Biochemist: The target is a calcineurin-like phosphoesterase domain-containing protein from Lactobacillaceae: MEFFTADMHFFHAELLKSEHFSPRPFQDLASEHAALIERWNNRVKPSDTVYHLGDFAMLNGIKPPKHAFELVFQVLMQLNGHIVLVKGNHDSRDLFKFLMQHNPDLADGRSKFTFSDVGLIVKAHHHQFFLTHYPLILGPSKSSINLHGHIHHDQVPLASNLNVGIDSADFEYLPESQRPVWGTPLNLDEIDTLIQSKQAVLTKV

The starting design is a 71-residue minibinder: RRVILRERDGYRQLVAIEADGSDDDPGRVYFTAPAPLTDTTIENMFLLLDYFASEGYDTDEARRALRELQQ

The predicted pose of the binder on its target:
């Protein structure tokens, strides 16, 4: 099964104090990380694939750099599934190089990580999904959808764009009872439902 | 330098202990999972231990502890 998420911002202590921009209402990083890992693993099985669309971690002020990379590596090793990492603006080239050098093979023969600096295309459910960190304007097409992160609690006001970041404003297109638990990766059926709900609201205007 | 498997409050943890730490040094936690560990979690712990072994850590104690849990 395939899942989509972005902007997890592991180790980003400043967000614990944020009230409005991208609030993480946890006592400390340890409790936030435990919740994120639990919520991912409640949905994602070892045989599944997750597309993480950038800004997995914020490592500013963590020294030396190798220690910071080991912290990210151990978080990734706690997460179920094969993880496709799209590079965000906070994901350094040296972090990706470190992860490439230490990329273990899973029991099913796949490597734990796959990397993309720019993005990739996934065809599913009669859509062509363009997976990028930054929002992308695709031009006229009914079958092309951009899944992205980067903008946190904001949106592109087009039905062809979907912010899959864990803080996304796009979840507000769902009735409150249907919104994902915070931090939860979304499967393809949930992505389809969200696209349909967003399109319905936007066409009423 | 070594890595141990520690049990704490219903959790199992991989903890890296540096050679310059005291006996009271809690070490650095690099993996936490609820007990009992699943087969997948144990496998991922062995993969993390392979990384630390390649970095010069003694992982024998942690590996023995994980193998006992697999019985």
């Amino acid at each position: 099964m395939e899942f989509f998420t972005a902007d997890m911002h592991f180790f980003h202590a400043e967000l614990l104090k944020s009230e409005h921009f991208s609030p993480r209402p946890f006592q400390d990083l340890a409790s936030e990380h435990a919740a994120l890992i639990e919520r991912w693993n409640n949905r994602v099985k070892p045989s599944d694939t997750v597309y993480h669309l950038g800004d997995f971690a914020m490592l500013n002020g963590i020294k030396p750099p190798k220690h910071a990379f080991e912290l990210v590596f151990q978080v990734l090793m706690q997460l179920n599934g094969h993880i496709v990492l799209v590079k965000g603006n906070h994901d350094s080239r040296d972090l990706f190089k470190f992860l490439m050098q230490h990329n273990p093979d899973l029991a099913d023969g796949r490597s734990k990580f796959t990397f993309s600096d720019v993005g990739l295309i996934v065809k599913a459910h009669h859509h062509q999904f363009f997976l990028t960190h930054y929002p992308l304007i695709l031009g006229p097409s009914k079958s092309s959808i951009n899944l992205h992160g980067h903008i946190h609690h904001d949106q592109v006001p087009l039905a062809s764009n979907l912010n899959v970041g864990i803080d996304s404003a796009d979840f507000e297109y769902l009735p409150e009872s249907q919104r994902p638990v915070w931090g939860t990766p979304l499967n393809l059926d949930e992505i389809d439902t969200l696209i349909q709900s967003k399109q319905a609201v936007l066409t009423k205007v | 330098r070594r890595v141990i498997l520690r049990e704490r409050d219903g959790y199992r943890q991989l903890v890296a202990i540096e050679a310059d730490g005291s006996d009271d040094d809690p070490g650095r936690v690099y993996f936490t999972a609820p007990a009992p560990l699943t087969d997948t979690t144990i496998e991922n712990m062995f993969l993390l231990l392979d990384y630390f072994a390649s970095e010069g850590y003694d992982t024998d104690e942690a590996r023995r502890a994980l193998r006992e849990l697999q019985q």

How does it sit?

Structural biologist: Its third strand and first helix lie against a helical patch of the target and nearby loops. On the strand, Arg28 and Tyr30 hydrogen-bond to target His67, while Phe31 rests on target Met77 and Gln78. The binder helix runs from Thr40, by target Pro46, to Glu55, by target Lys66. All structures and binding effects here are predictions, and experiments might show otherwise.

Biochemist: What does Thr40Phe do?

Structural biologist: It scores below the start. Thr40 rests against target Pro46, and with phenylalanine the binder has no reliable placement. The ring may be too bulky here.

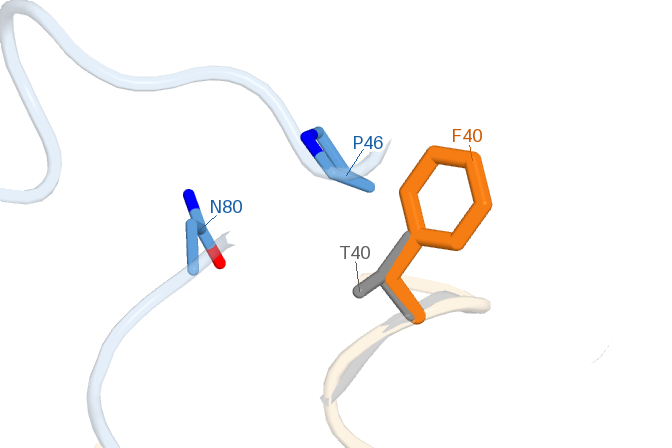
Thr40Phe on the earlier pose, with the old side chain gray, the new one orange, and target Pro46 and Asn80 blue. In every panel, a dashed line is a polar contact in that particular model; a bond that most other predictions lack is treated as absent in the text.

Biochemist: And Tyr51Ile?

Structural biologist: Predicted affinity is lower. Tyr51 hydrogen-bonds to target Glu70 and lies against Glu70, Phe73, Phe98 and His102. Isoleucine has neither ring nor hydroxyl, which may explain the mutant's uncertain pose.

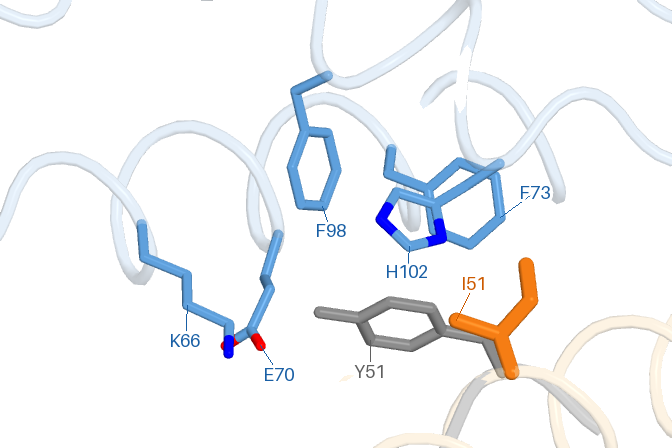
Tyr51Ile on the earlier pose, near target Glu70, Phe73, Phe98 and His102.

Biochemist: What about Tyr30Leu?

Structural biologist: It scores far above the start and becomes the incumbent, the design that further mutations build on. Leu30 gives up the hydrogen bond to target His67 but still touches target Gln74, adding a backbone hydrogen bond to it. Binder Arg28 gains a salt bridge to target Glu70 and a hydrogen bond to Gln74, and binder Leu48 reaches target Met77. The smaller side chain probably lets its neighbors settle in.

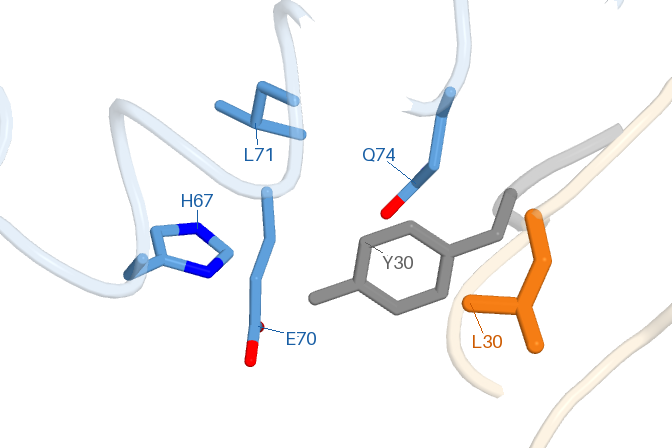
Tyr30Leu with target His67, Glu70, Leu71 and Gln74.

Biochemist: How does Thr40Val/Leu47Phe compare?

Structural biologist: The calculation favors it, so both mutations stay. Val40 keeps the contact with target Pro46, and Phe47 those with target Met77 and Pro104, while binder Leu48 loses Met77. Valine may suit the nonpolar proline, but the contacts don't explain the gain, and neither mutation is isolated.

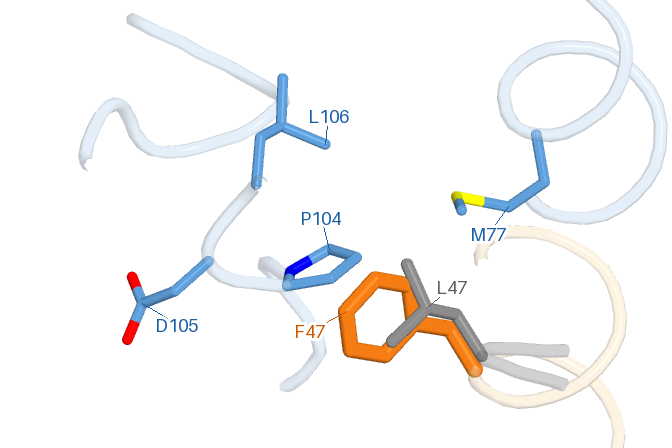
Leu47Phe with target Met77 and Pro104 through Leu106.

Biochemist: And Arg28Gln/Glu43Phe/Phe47Lys?

Structural biologist: Predicted affinity is higher, and all three carry forward. Phe43 lies against target Leu106 and Ala107, where glutamate only grazed Ala107. Gln28 gives up arginine's bonds to target Glu70 and Gln74, and Lys47 keeps target Pro104 but loses Met77. The hydrogen bonds from binder Leu30 and Asn44 also go. With so much lost, the reason for the gain is unclear.

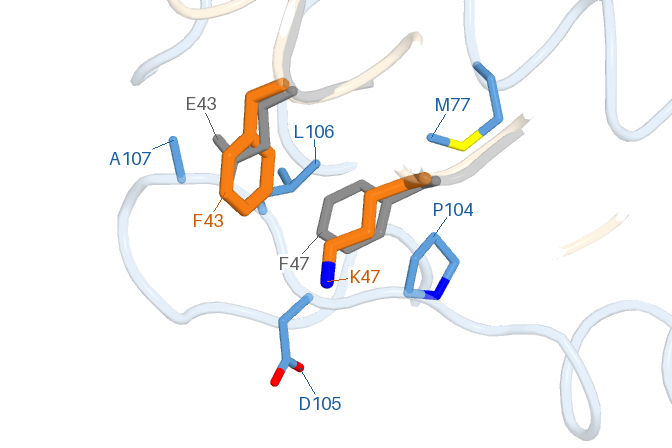
Phe47Lys and Glu43Phe with target Met77 and Pro104 through Ala107.

Biochemist: What happens with Lys47Leu?

Structural biologist: It scores far below the incumbent. Lys47 lies along target Pro104, and the mutant has no dependable pose. Leucine is tolerated here in the start, so the preference for lysine seems to depend on the surrounding mutations.

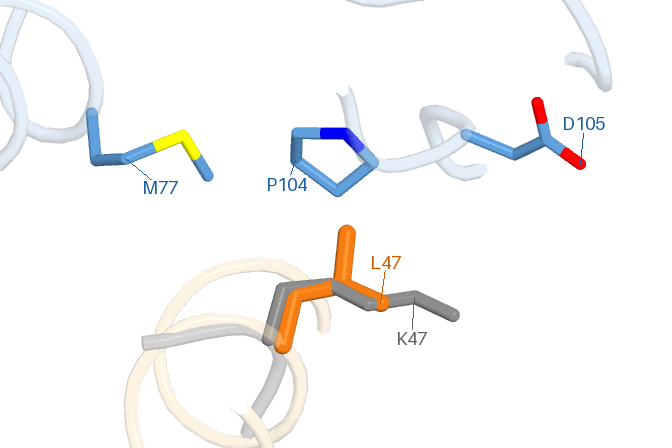
Lys47Leu on the earlier pose, near target Met77, Pro104 and Asp105.

Biochemist: And Phe43Ser/Asn44Leu/Glu55Arg?

Structural biologist: The calculation strongly disfavors it. The binder sits differently, with position 44 moving from target Met77 to Phe130. Ser43 and Arg55 make no lasting contact, so the packing against target Leu106 and Ala107 and the salt bridge to target Lys66 are gone. Any of the three could be responsible.

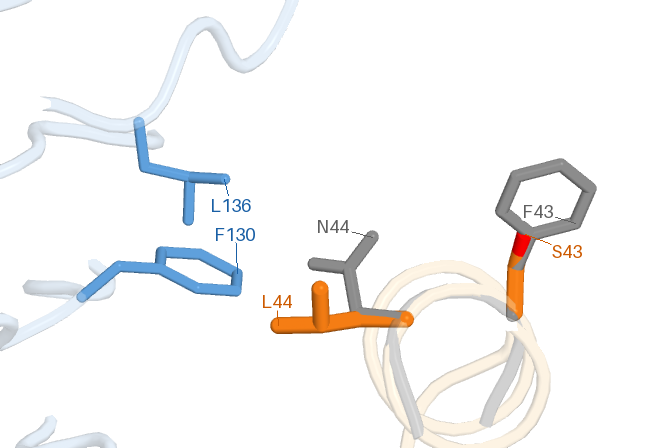
Asn44Leu and Phe43Ser near target Phe130 and Leu136, with the old binder laid onto the new pose.

Biochemist: How does Leu30Asn/Tyr51Asn fare?

Structural biologist: Predicted affinity is much lower, and no clear pose emerges. Leu30 covers target Gln74, and Tyr51 meets target Phe73 and Phe98. Small polar asparagines are probably poor substitutes, though their effects can't be separated.

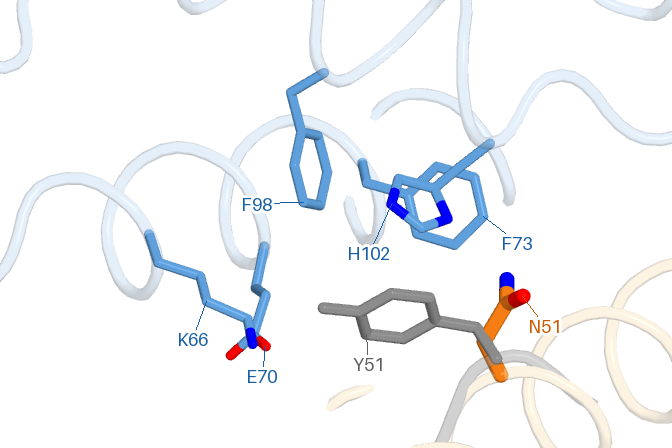
Tyr51Asn on the earlier pose, near target Glu70, Phe73, Phe98 and His102.

Biochemist: What about Asn44Gln?

Structural biologist: This mutant scores far below the incumbent. Asn44 sits against target Met77, whereas Gln44 meets target Phe130 in a different pose. The amide is retained and only a methylene is added, which suggests that length matters.

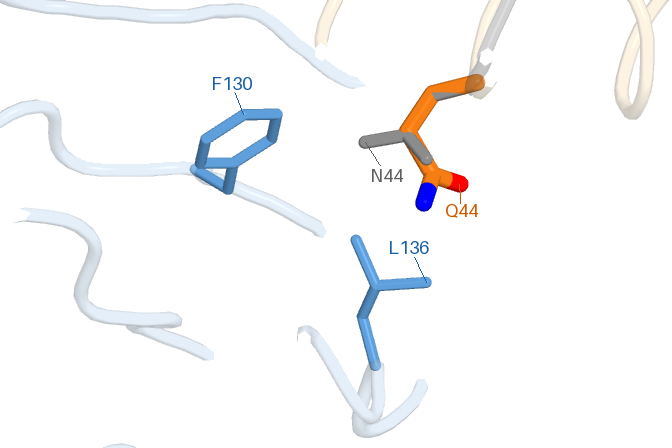
Asn44Gln near target Phe130 and Leu136, with the old binder laid onto the new pose.

Biochemist: And Gln28Leu/Tyr51Val/Glu55Lys?

Structural biologist: It is heavily disfavored by the calculation, with no settled placement. Gln28 only skims the target, so I suspect the other two, though none is isolated. Valine cannot supply tyrosine's ring or its bond to target Glu70, and Lys55 would face target Lys66 with a like charge.

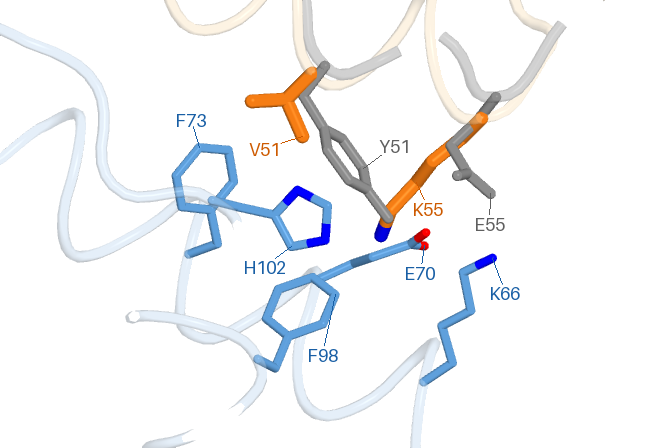
Tyr51Val and Glu55Lys on the earlier pose, near target Lys66, Glu70, Phe73 and Phe98.

Biochemist: What does Leu30Gln do?

Structural biologist: Predicted affinity is far lower, and the pose becomes uncertain. Although Leu30 touches the polar target residue Gln74, it apparently serves by offering a nonpolar surface, which glutamine reproduces poorly.

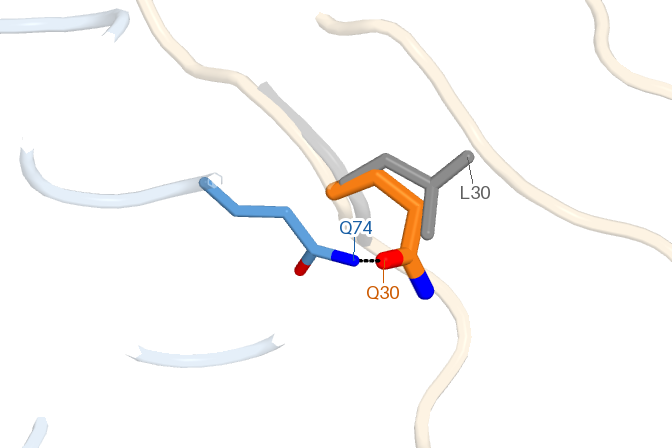
Leu30Gln with target Gln74.

Biochemist: And Leu30Asn/Glu55Trp?

Structural biologist: That pair scores far below the incumbent and can't be placed reliably. It replaces the leucine against target Gln74 with an amide and removes the charge that pairs with target Lys66. Either loss might be enough.

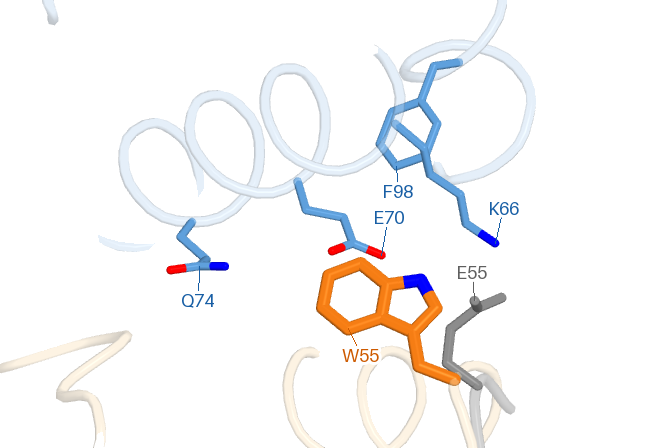
Glu55Trp on the earlier pose, near target Lys66, Glu70, Gln74 and Phe98.

Biochemist: What about Phe43Glu?

Structural biologist: The calculation favors this return to the starting residue, making it the incumbent. Glu43 gives up the ring's packing against target Leu106 and Ala107 and only brushes the latter. However, binder Lys47 now reaches target Met77 and hydrogen-bonds to the backbone of target Asp105. Those contacts may be worth more than the ring's.

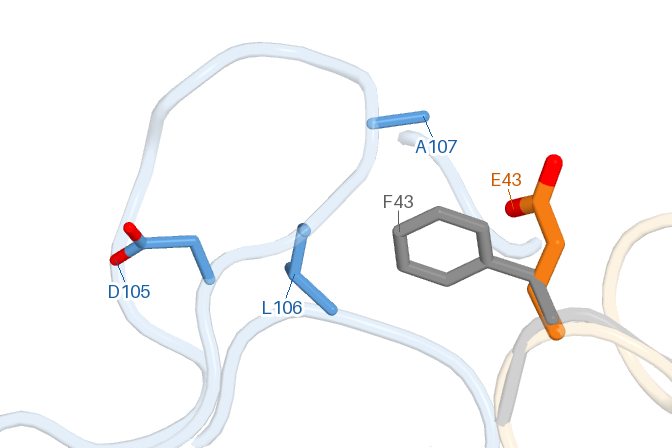
Phe43Glu with target Asp105, Leu106 and Ala107.

Biochemist: How does Glu55His compare?

Structural biologist: Predicted affinity is much lower, with no trustworthy pose. Glu55 pairs with target Lys66 while lying near the like-charged target Glu70. Histidine would relieve that repulsion but forfeit the salt bridge, so the bridge seems to matter more.

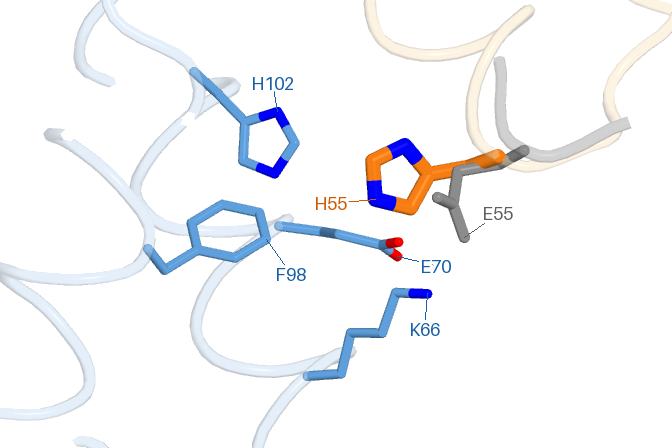
Glu55His on the earlier pose, near target Lys66 and Glu70.

Biochemist: And Tyr11Thr/Asn44Asp?

Structural biologist: It scores far below the incumbent, and its placement is unresolved. In the incumbent, Asn44 again hydrogen-bonds to the backbone of target Met77, and aspartate's side chain cannot donate such a bond. Tyr11, on the binder's second strand, has no stable target contact, but changing it could affect the fold.

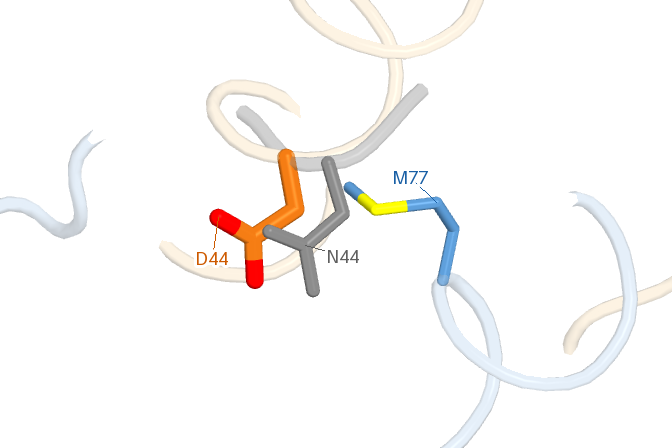
Asn44Asp on the earlier pose, near target Met77.

Biochemist: What happens with Phe31Leu/Leu48Ile/Phe52Met?

Structural biologist: The calculation strongly disfavors it and finds no firm pose. Phe31 covers target Met77 and Gln78, Leu48 meets target Phe73 and Gln74, and Phe52 also touches Gln74. All the replacements are hydrophobic, so shape probably matters somewhere in this group.

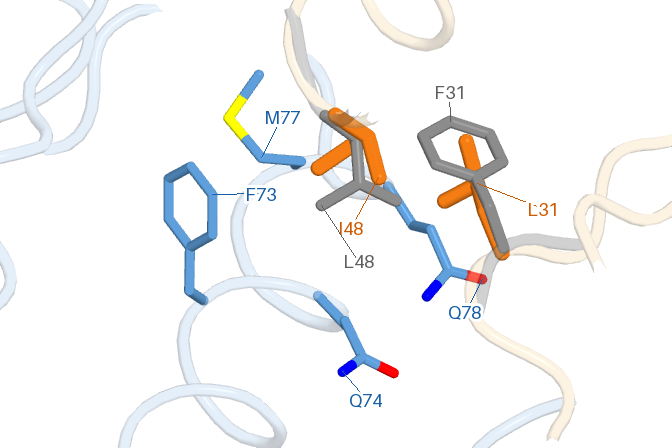
Phe31Leu and Leu48Ile on the earlier pose, near target Phe73, Gln74, Met77 and Gln78.

Biochemist: And Val40Trp?

Structural biologist: Predicted affinity is far lower. Valine fits against target Pro46, while tryptophan leaves the pose in doubt. As with phenylalanine, the likely problem is too little room.

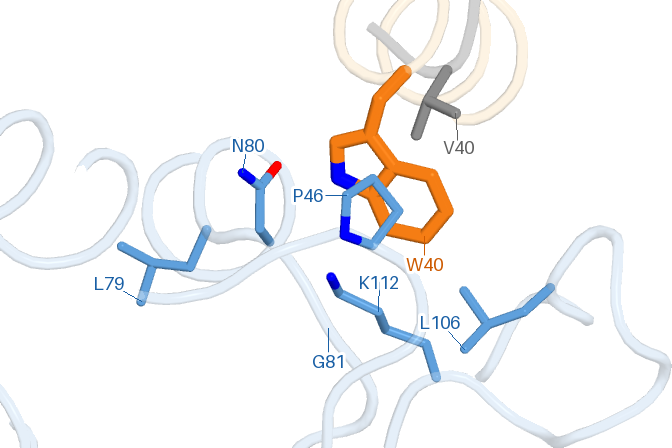
Val40Trp with target Pro46, Leu79, Asn80 and Gly81.

Biochemist: What about Thr32Val/Lys47Asp/Tyr51Phe?

Structural biologist: It scores far below the incumbent, without a convincing pose. Phe51 lacks the hydroxyl that bonds to target Glu70, and Asp47 puts a short acid where lysine reaches the backbone of target Asp105. Thr32 bonds to target Gln78 through its backbone, which valine could preserve. The individual costs are unknown.

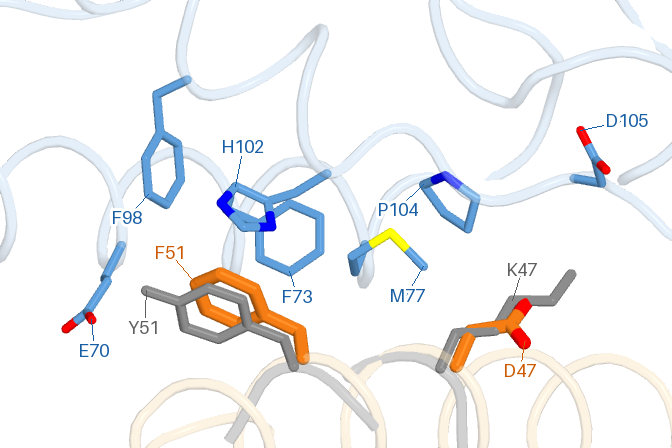
Tyr51Phe and Lys47Asp on the earlier pose, near target Glu70, Phe73, Met77, Pro104 and Asp105.

Biochemist: Which design ranks highest overall?

Structural biologist: The one carrying Arg28Gln/Tyr30Leu/Thr40Val/Leu47Lys, which scores far above the start and has a confidently predicted interface: RRVILRERDGYRQLVAIEADGSDDDPGQVLFTAPAPLTDVTIENMFKLLDYFASEGYDTDEARRALRELQQ

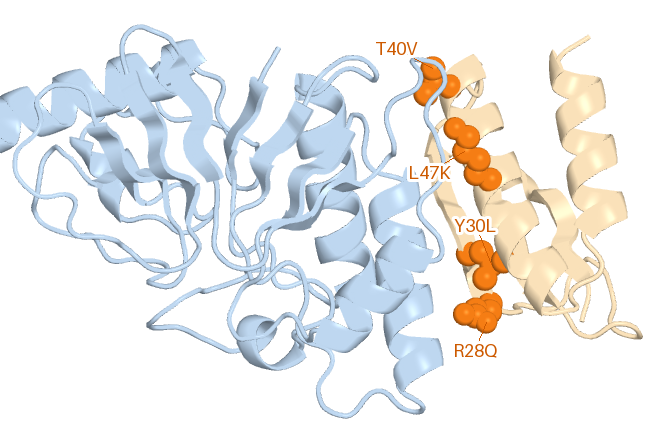
The final complex, with the target pale blue, the binder pale orange, and side chains that differ from the start as orange spheres.

Biochemist: So what does this target want from a binder?

Structural biologist: The predictions favor a hydrophobic center of binder Leu30, Phe31, Leu48 and Phe52 over target Phe73, Gln74, Met77 and Gln78, with a small residue such as Val40 against target Pro46. Around it they favor Asn44 for the backbone of target Met77, Lys47 for target Pro104 and Asp105, Tyr51 for target Glu70 and the nearby aromatics, and Glu55 for target Lys66. In this setting, they also prefer glutamate to phenylalanine at binder position 43.

On the binder, they disfavor large rings at 40, amides at 30, a longer side chain at 44, and loss of the tyrosine at 51 or the negative charge at 55. The evidence for 31, 48 and 52 is less direct, since those positions change only together.